# A nanobody against a Chloroflexota peptidase A2 domain-containing protein

This site on a Chloroflexota peptidase A2 domain-containing protein poses a mixed chemical problem. A strand offers backbone groups that need hydrogen-bond partners, hydrophobic side chains on that strand and a nearby helix need cover, and charged residues lie around both. All structures and binding effects here are model predictions, so experiments might disagree.

Target sequence: MGTFRVQIEVGDPQGERFLAVEALVDTGATNTTLPSPLLASLGVTPHTTTVFELADGRELELGVGRTWVRVNGLQEFTQVVFASEGTEPILGAVTLEEMGLAVDPVKRRLQPVRKYLM

Starting nanobody: EVQLVESGGGLVRAGGSLRLSCAASLRTSKTIIVRMGWFRQDPGKEREFVAAIMLLIDTTSYPDSVKGRFTISKDNARNAVYLQMNNLKPEDTAVYYCAVSNFWQALEELYAYWGQGTQVTVSS

A model of the two together, with the target as the first chain:
């Protein structure tokens, strides 16, 4: 449960304009998850849908798209899940790995790590 | 970088109306203004939230003290907001500040750019 919040920026698909979001850093979450109205306001549309299994066994079909996310001076065109309006923004494990970032659990911050071709 | 220009303050009798305006100008095209809001402050008192509107969607917010009397509206083409203040009371007397945020979340500490304020005085 070593979660913490960071400021990220989320951009339009062209990477020209960004808005700021406080997001929960959660390495237990595979995907970066953002409110659908936030993504729609940037002109991001889902390119597919994916079925997600909730902890209680229910299935939920959510839109999936890609857009720019910036954090700590790094940026990546990353997969984002379109969640309901009230959902807390989550910076997930895939985006962190793409950016070469890991969690420092002692200082509760993101730190650079080496990227490896695997 | 945002510069804010406020106008519309003044002296009005109780029960009257005023309309405040705030125009934002961007120094760079890379920043999205997500929220514009109005706050007010009397000398020696804490700053009070008055109204906010999201520019990207049509969400407005008001505290109970002004709900039903004040209305915020926007003009996205001009990056401007307006505060229509009706049925003004002496306790509405304050300096009114326009502020903007580039954050999706509605927290006062996330408003990074503030105007110099405009005085509203409501006489009995």
């Amino acid at each position: 449960m070593g979660t913490f919040r960071v400021q990220i920026e989320v951009g339009d698909p062209q990477g020209e304009r960004f808005l700021a979001v406080e997001a929960l850093v959660d390495t237990g979450a595979t995907n970066t998850t953002l409110p659908s109205p936030l993504l729609a306001s940037l002109g991001v549309t889902p390119h597919t849908t994916t079925v997600f299994e909730l902890a209680d066994g229910r299935e939920l079909e959510l839109g999936v798209g890609r857009t720019w996310v910036r954090v700590n001076g790094l940026q990546e065109f990353t997969q984002v899940v379109f969640a309901s309006e009230g959902t807390e923004p989550i910076l997930g494990a895939v985006t962190l790995e793409e950016m070469g970032l890991a969690v420092d659990p002692v200082k509760r911050r993101l730190q650079p790590v080496r990227k490896y071709l695997m | 970088e945002v510069q804010l220009v406020e106008s519309g303050g003044g002296l009005v009798r109780a029960g009257g109306s005023l309309r405040l305006s705030c125009a934002a100008s961007l120094r760079t095209s890379k920043t999205i203004i997500v929220r514009m809001g109005w706050f007010r402050q009397d000398p020696g008192k804490e700053r009070e939230f008055v109204a906010a509107i999201m520019l990207l969607i049509d969400t407005t917010s008001y505290p109970d003290s002004v709900k039903g009397r004040f209305t915020i509206s926007k003009d996205n083409a001009r990056n401007a907001v307006y505060l229509q203040m009706n049925n003004l009371k002496p306790e509405d007397t304050a300096v009114y500040y326009c502020a903007v945020s580039n954050f999706w979340q509605a927290l006062e500490e996330l408003y990074a750019y503030w105007g110099q304020g405009t005085q509203v005085t409501v006489s009995s």

Numbering is sequential along each chain, with no antibody scheme. The binder's CDR1 and CDR3 loops hydrogen-bond to the target's backbone at Phe18 and Ala20, while CDR2 meets the helix. Each round edits the running best, and only improvements carry forward.

## Round 1: S29D

Binder Ser29, in CDR1, hydrogen-bonds through its backbone to target Arg17. S29D makes predicted binding weaker. The variant has no reliable pose, so it is unclear why an acid near arginine does not help.

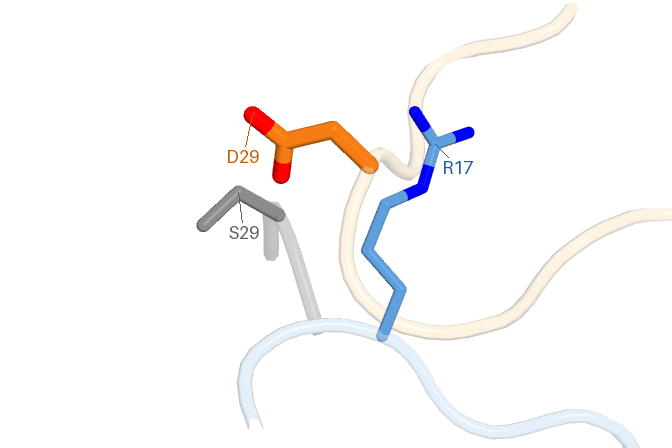
S29D beside target Arg17, with the old side chain gray, the new one orange and the target blue. The close-ups each come from a single predicted structure, whose polar contacts are dashed; the text goes by what most predictions agree on, which may be fewer bonds.

## Round 2: F103L

In CDR3, Phe103 lies against the target's strand residues Gln7, Ala20 and Val21. F103L is predicted to be strongly affinity-lowering. Leucine cannot be placed with confidence; it keeps the hydrophobic character but may lack a flat face that this surface needs.

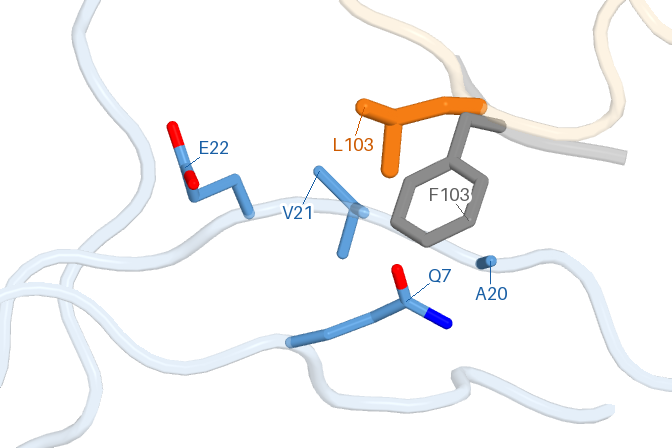
F103L with target Gln7, Ala20, Val21 and Glu22.

## Round 3: W104F

CDR3's Trp104 pairs its backbone with target Ala20 and rests on the helix at Pro37 and Leu38. On the prediction, I'd call W104F a loser by a wide margin. No dependable pose emerges, but the smaller ring plausibly fails to span strand and helix.

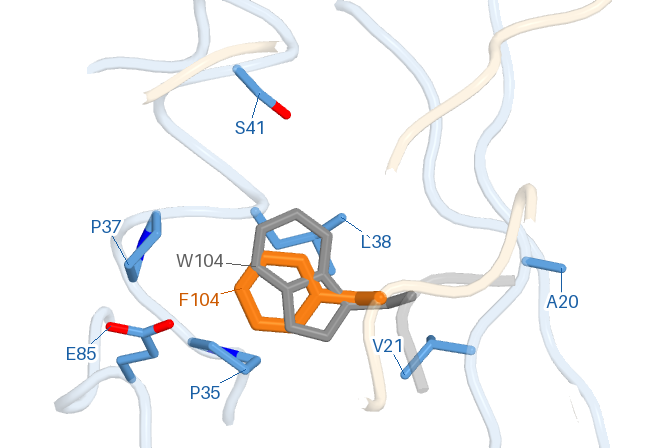
W104F among target residues including Ala20, Pro37 and Leu38.

## Round 4: I32L+F103Y

CDR1's Ile32 touches target Arg17, Phe18 and Leu19 and bonds to Phe18's backbone; binder Phe103 covers target Gln7, Ala20 and Val21. With I32L+F103Y, modelled target engagement is comparable to the running best.

Tyr103 keeps that packing, adds target Glu22 and hydrogen-bonds to Gln7. Leu32 loses the backbone bond and its contact with target Leu19, which binder Trp104 now touches. Gains and losses may cancel.

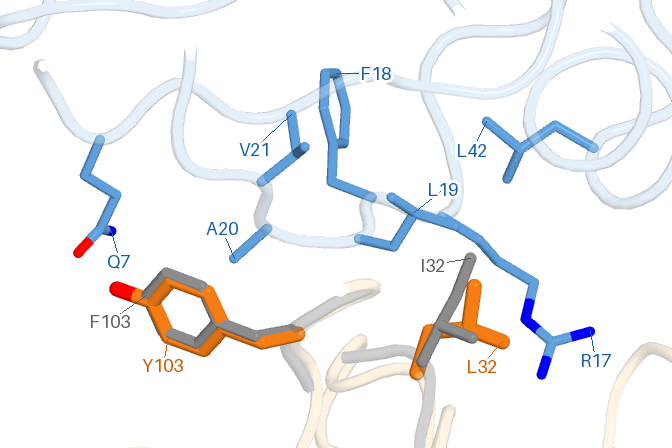
I32L+F103Y with target residues including Gln7 and Arg17 through Val21.

## Round 5: F103S

Small, polar serine replaces the binder ring covering target Gln7, Ala20 and Val21. Predicted affinity declines from the running best. The pose is uncertain, and lost packing, though a likely cause, does not explain why serine costs less than leucine.

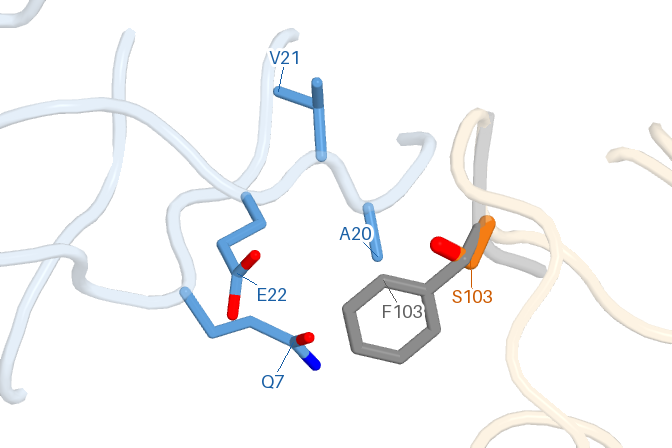
F103S facing target Gln7 and Ala20 through Glu22.

## Round 6: V34I+W104M

CDR1's Val34 touches target Leu19, while binder Trp104 links target Ala20 to Pro37 and Leu38. V34I+W104M greatly weakens computed binding and leaves no trustworthy pose. Round 3 makes loss of the broad tryptophan ring the suspect, although the bulkier Ile34 may contribute.

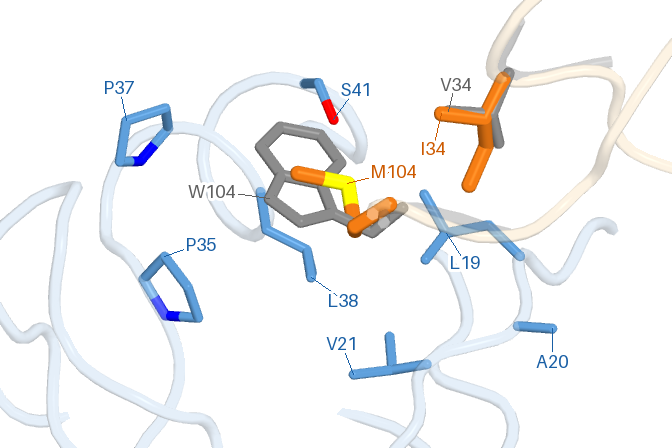
V34I+W104M laid onto the earlier design's pose, near target Leu19, Ala20, Pro37 and Leu38.

## Round 7: F103H

A smaller, polar ring replaces binder Phe103 over target Gln7, Ala20 and Val21. F103H makes little difference to predicted binding.

His103 hydrogen-bonds to target Gln7 and lies against Gln7 and Ala20, but leaves Val21. Binder Lys30 also loses its backbone bond to target Phe18. A flat ring seems to matter more here than hydrophobicity.

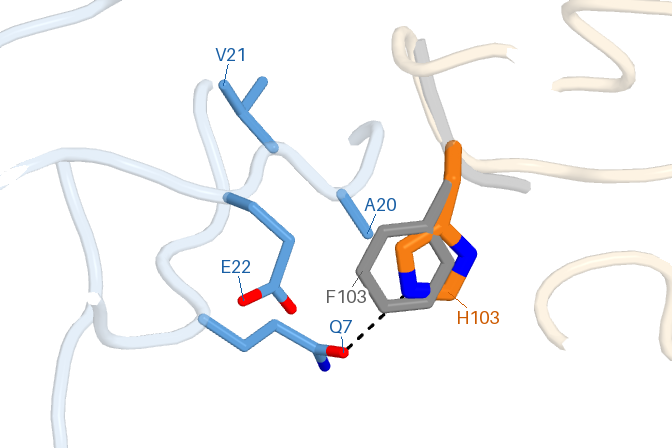
F103H beside target Gln7, Ala20, Val21 and Glu22.

## Round 8: I32L

Binder Ile32, which lies along target Arg17, Phe18 and Leu19, now changes alone. I32L is modelled as roughly affinity-preserving. Leucine keeps the backbone bond and the other packing but gives up Leu19, suggesting that this contact is dispensable.

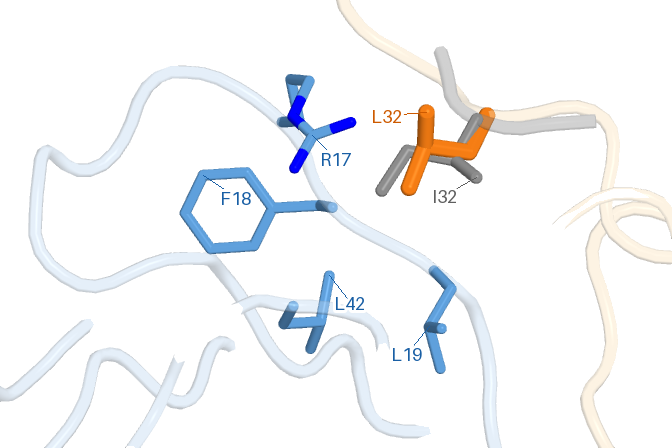
I32L with target Arg17, Phe18, Leu19 and Leu42.

## Round 9: F103I

Branched isoleucine replaces binder Phe103 against target Gln7, Ala20 and Val21. I'd call F103I a predicted loser for binding. Its contacts cannot be assigned reliably, but the result fits a preference for aromatic shape.

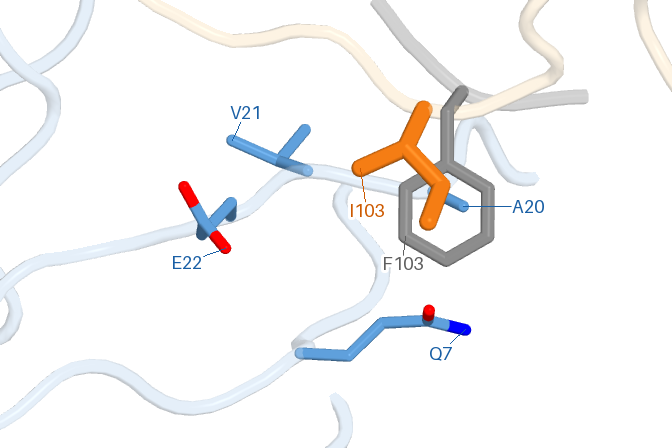
F103I near target Gln7 and Ala20 through Glu22.

## Round 10: I57L

Ile57, in CDR2, has no consistent contact with the target. With I57L, computed engagement improves on the running best. Leu57 reaches target Pro37, perhaps because moving the side-chain branch outward suits the helix surface. I57L carries forward.

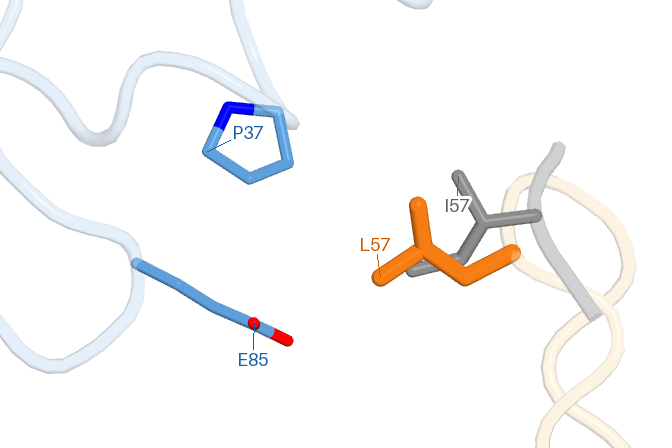
I57L with target Pro37 and Glu85.

## Round 11: L56F+F103Y

CDR2's Leu56 touches target Ser41, and binder Phe103 now meets target Glu22 as well as Gln7, Ala20 and Val21. Expected affinity for L56F+F103Y falls below the running best, with no settled pose. Tyrosine is tolerated in round 4, so crowding by Phe56 is plausible, but neither edit is isolated.

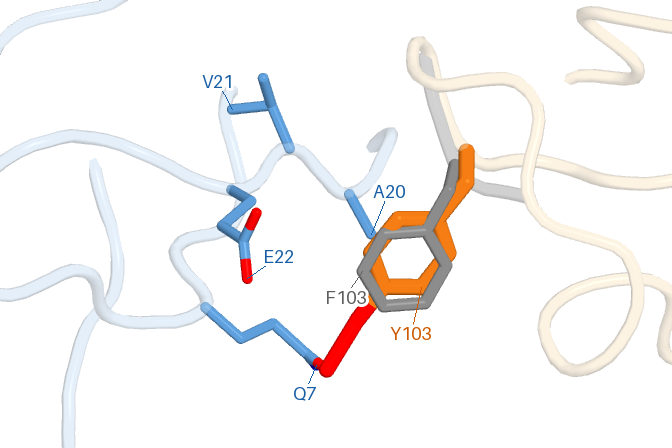
F103Y, one edit of the pair, with target Gln7 and Ala20 through Glu22.

## Round 12: F103T+W104L

Binder Phe103 covers target Gln7 and Ala20 through Glu22, while its neighbour Trp104 reaches target Pro37 and Leu38. F103T+W104L sharply weakens predicted binding. No convincing complex emerges; removing both rings probably strips out the central packing, though their shares cannot be separated.

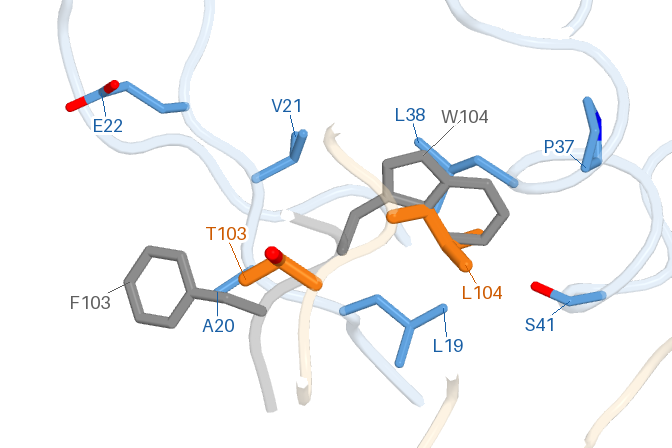
F103T+W104L with target Leu19 through Glu22, Pro37, Leu38 and Ser41.

## Round 13: N102F+Q105K

In CDR3, Asn102 pairs backbones with target Ala20, and Gln105 lies against target Glu22 and bonds to its backbone. N102F+Q105K makes modelled binding much weaker, leaving the pose unresolved. Either phenylalanine fits poorly or lysine, despite its complementary charge, may fail to replace glutamine's hydrogen bond.

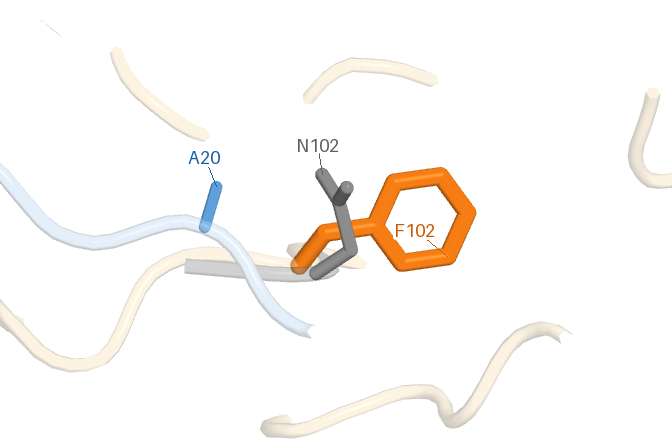
N102F near target Ala20, with the variant laid onto the earlier design's pose.

## Round 14: N102F

Binder Asn102, backbone partner of target Ala20, now changes alone. N102F is predicted to be strongly affinity-enhancing and carries forward.

Phe102 keeps the backbone bond and adds no target contact, so its own contacts do not explain the gain. Binder Lys30 gains a bond to target Gly15's backbone and packing against Glu16 and Phe18, while binder Ile32 stops packing against target Phe18 and Leu19. The ring may act indirectly by repositioning the loops. This result points to Q105K as the liability in round 13.

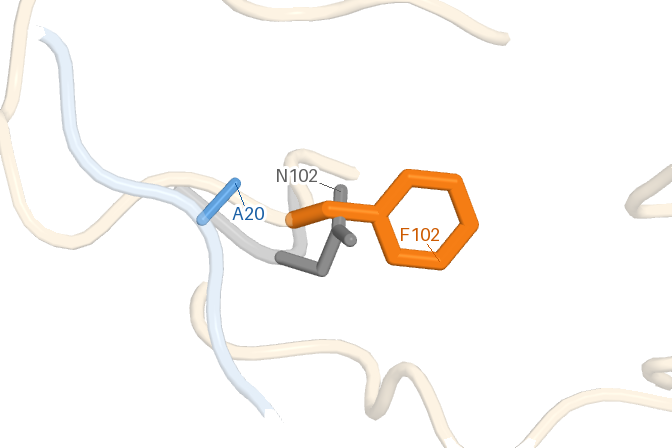
N102F beside target Ala20.

## Round 15: K30I+F103L

CDR1's Lys30 engages target Gly15, Glu16 and Phe18; binder Phe103 covers target Gln7 and Ala20 through Glu22. I'd call K30I+F103L a heavy loser in predicted binding. No pose is dependable. F103L is costly by itself in round 2, so the price of removing lysine near an acidic residue remains unknown.

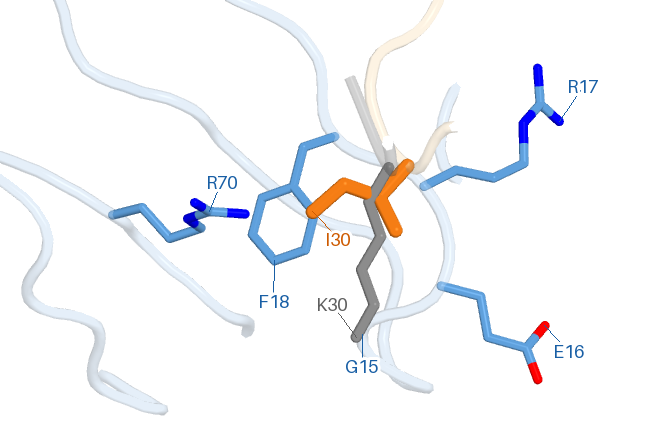
K30I, one edit of the pair, with target Gly15 through Phe18 and Arg70.

## Round 16: T31D

In the running best, CDR1's Thr31 hydrogen-bonds to target Glu9 and Arg70. With T31D, predicted engagement is greatly reduced, and the binder cannot be placed reliably. Threonine's hydroxyl both donates and accepts hydrogen bonds, whereas aspartate only accepts and probably repels Glu9.

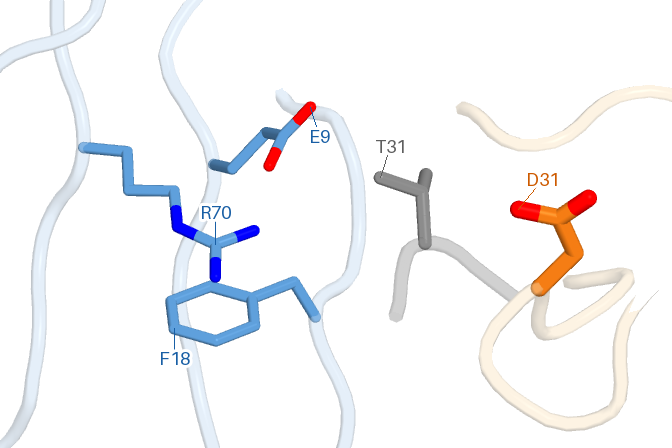
T31D with target Glu9, Phe18 and Arg70.

## Round 17: L107K+L110Y

In CDR3, Leu107 has no lasting target contact and Leu110 touches target Glu22. Computed affinity for L107K+L110Y improves over the running best, and both edits are kept.

Lys107 forms a salt bridge with Glu22, and Tyr110 adds a hydrogen bond to it while retaining the packing. Binder Thr31 loses its bond to target Arg70, and binder Phe103 no longer touches Glu22. Polar partners likely suit this carboxylate better than leucines, but neither edit can take sole credit.

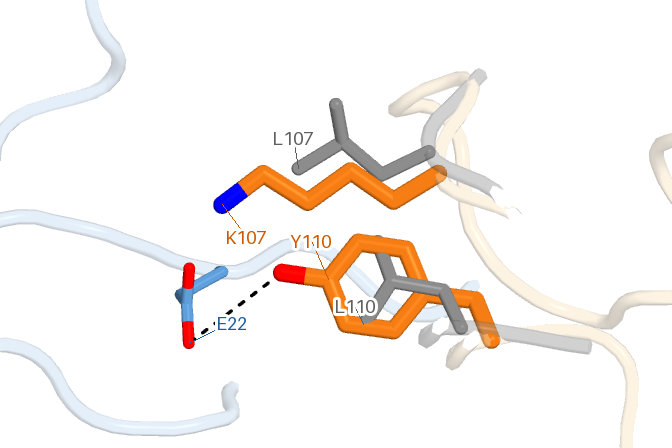
L107K+L110Y around target Glu22.

## The final design

The overall best carries I57L+N102F+L107K+L110Y. It is predicted to bind far better than the start, with a confidently modelled interface.

Final sequence: EVQLVESGGGLVRAGGSLRLSCAASLRTSKTIIVRMGWFRQDPGKEREFVAAIMLLLDTTSYPDSVKGRFTISKDNARNAVYLQMNNLKPEDTAVYYCAVSFFWQAKEEYYAYWGQGTQVTVSS

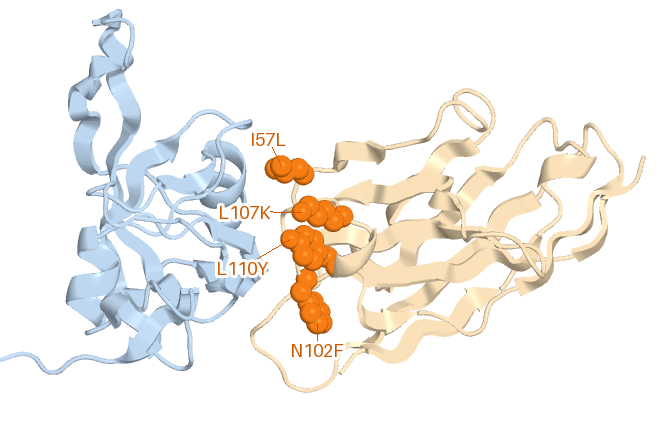
The final complex, with the target pale blue, the binder pale orange and side chains that differ from the start as orange spheres.

## What this target wants

The predictions favor backbone pairing from binder positions 30 and 32 to target Phe18, and from 102 and 104 to target Ala20. Around this frame they favor an aromatic ring at 103 and tryptophan at 104, reaching the helix. Phenylalanine is preferred at 102, apparently indirectly, and leucine at 57, although its contact with target Pro37 does not persist in the final model. Position 32 accepts isoleucine or leucine.

At the charged margins, the models favor binder Thr31 beside target Glu9, and binder Gln105 plus the Lys107 and Tyr110 pair around target Glu22. They disfavor aspartate at 29 or 31, non-aromatic residues at 103, smaller side chains at 104 and probably lysine at 105. A nearby opposite charge is not enough reason to replace a residue that already makes a hydrogen bond.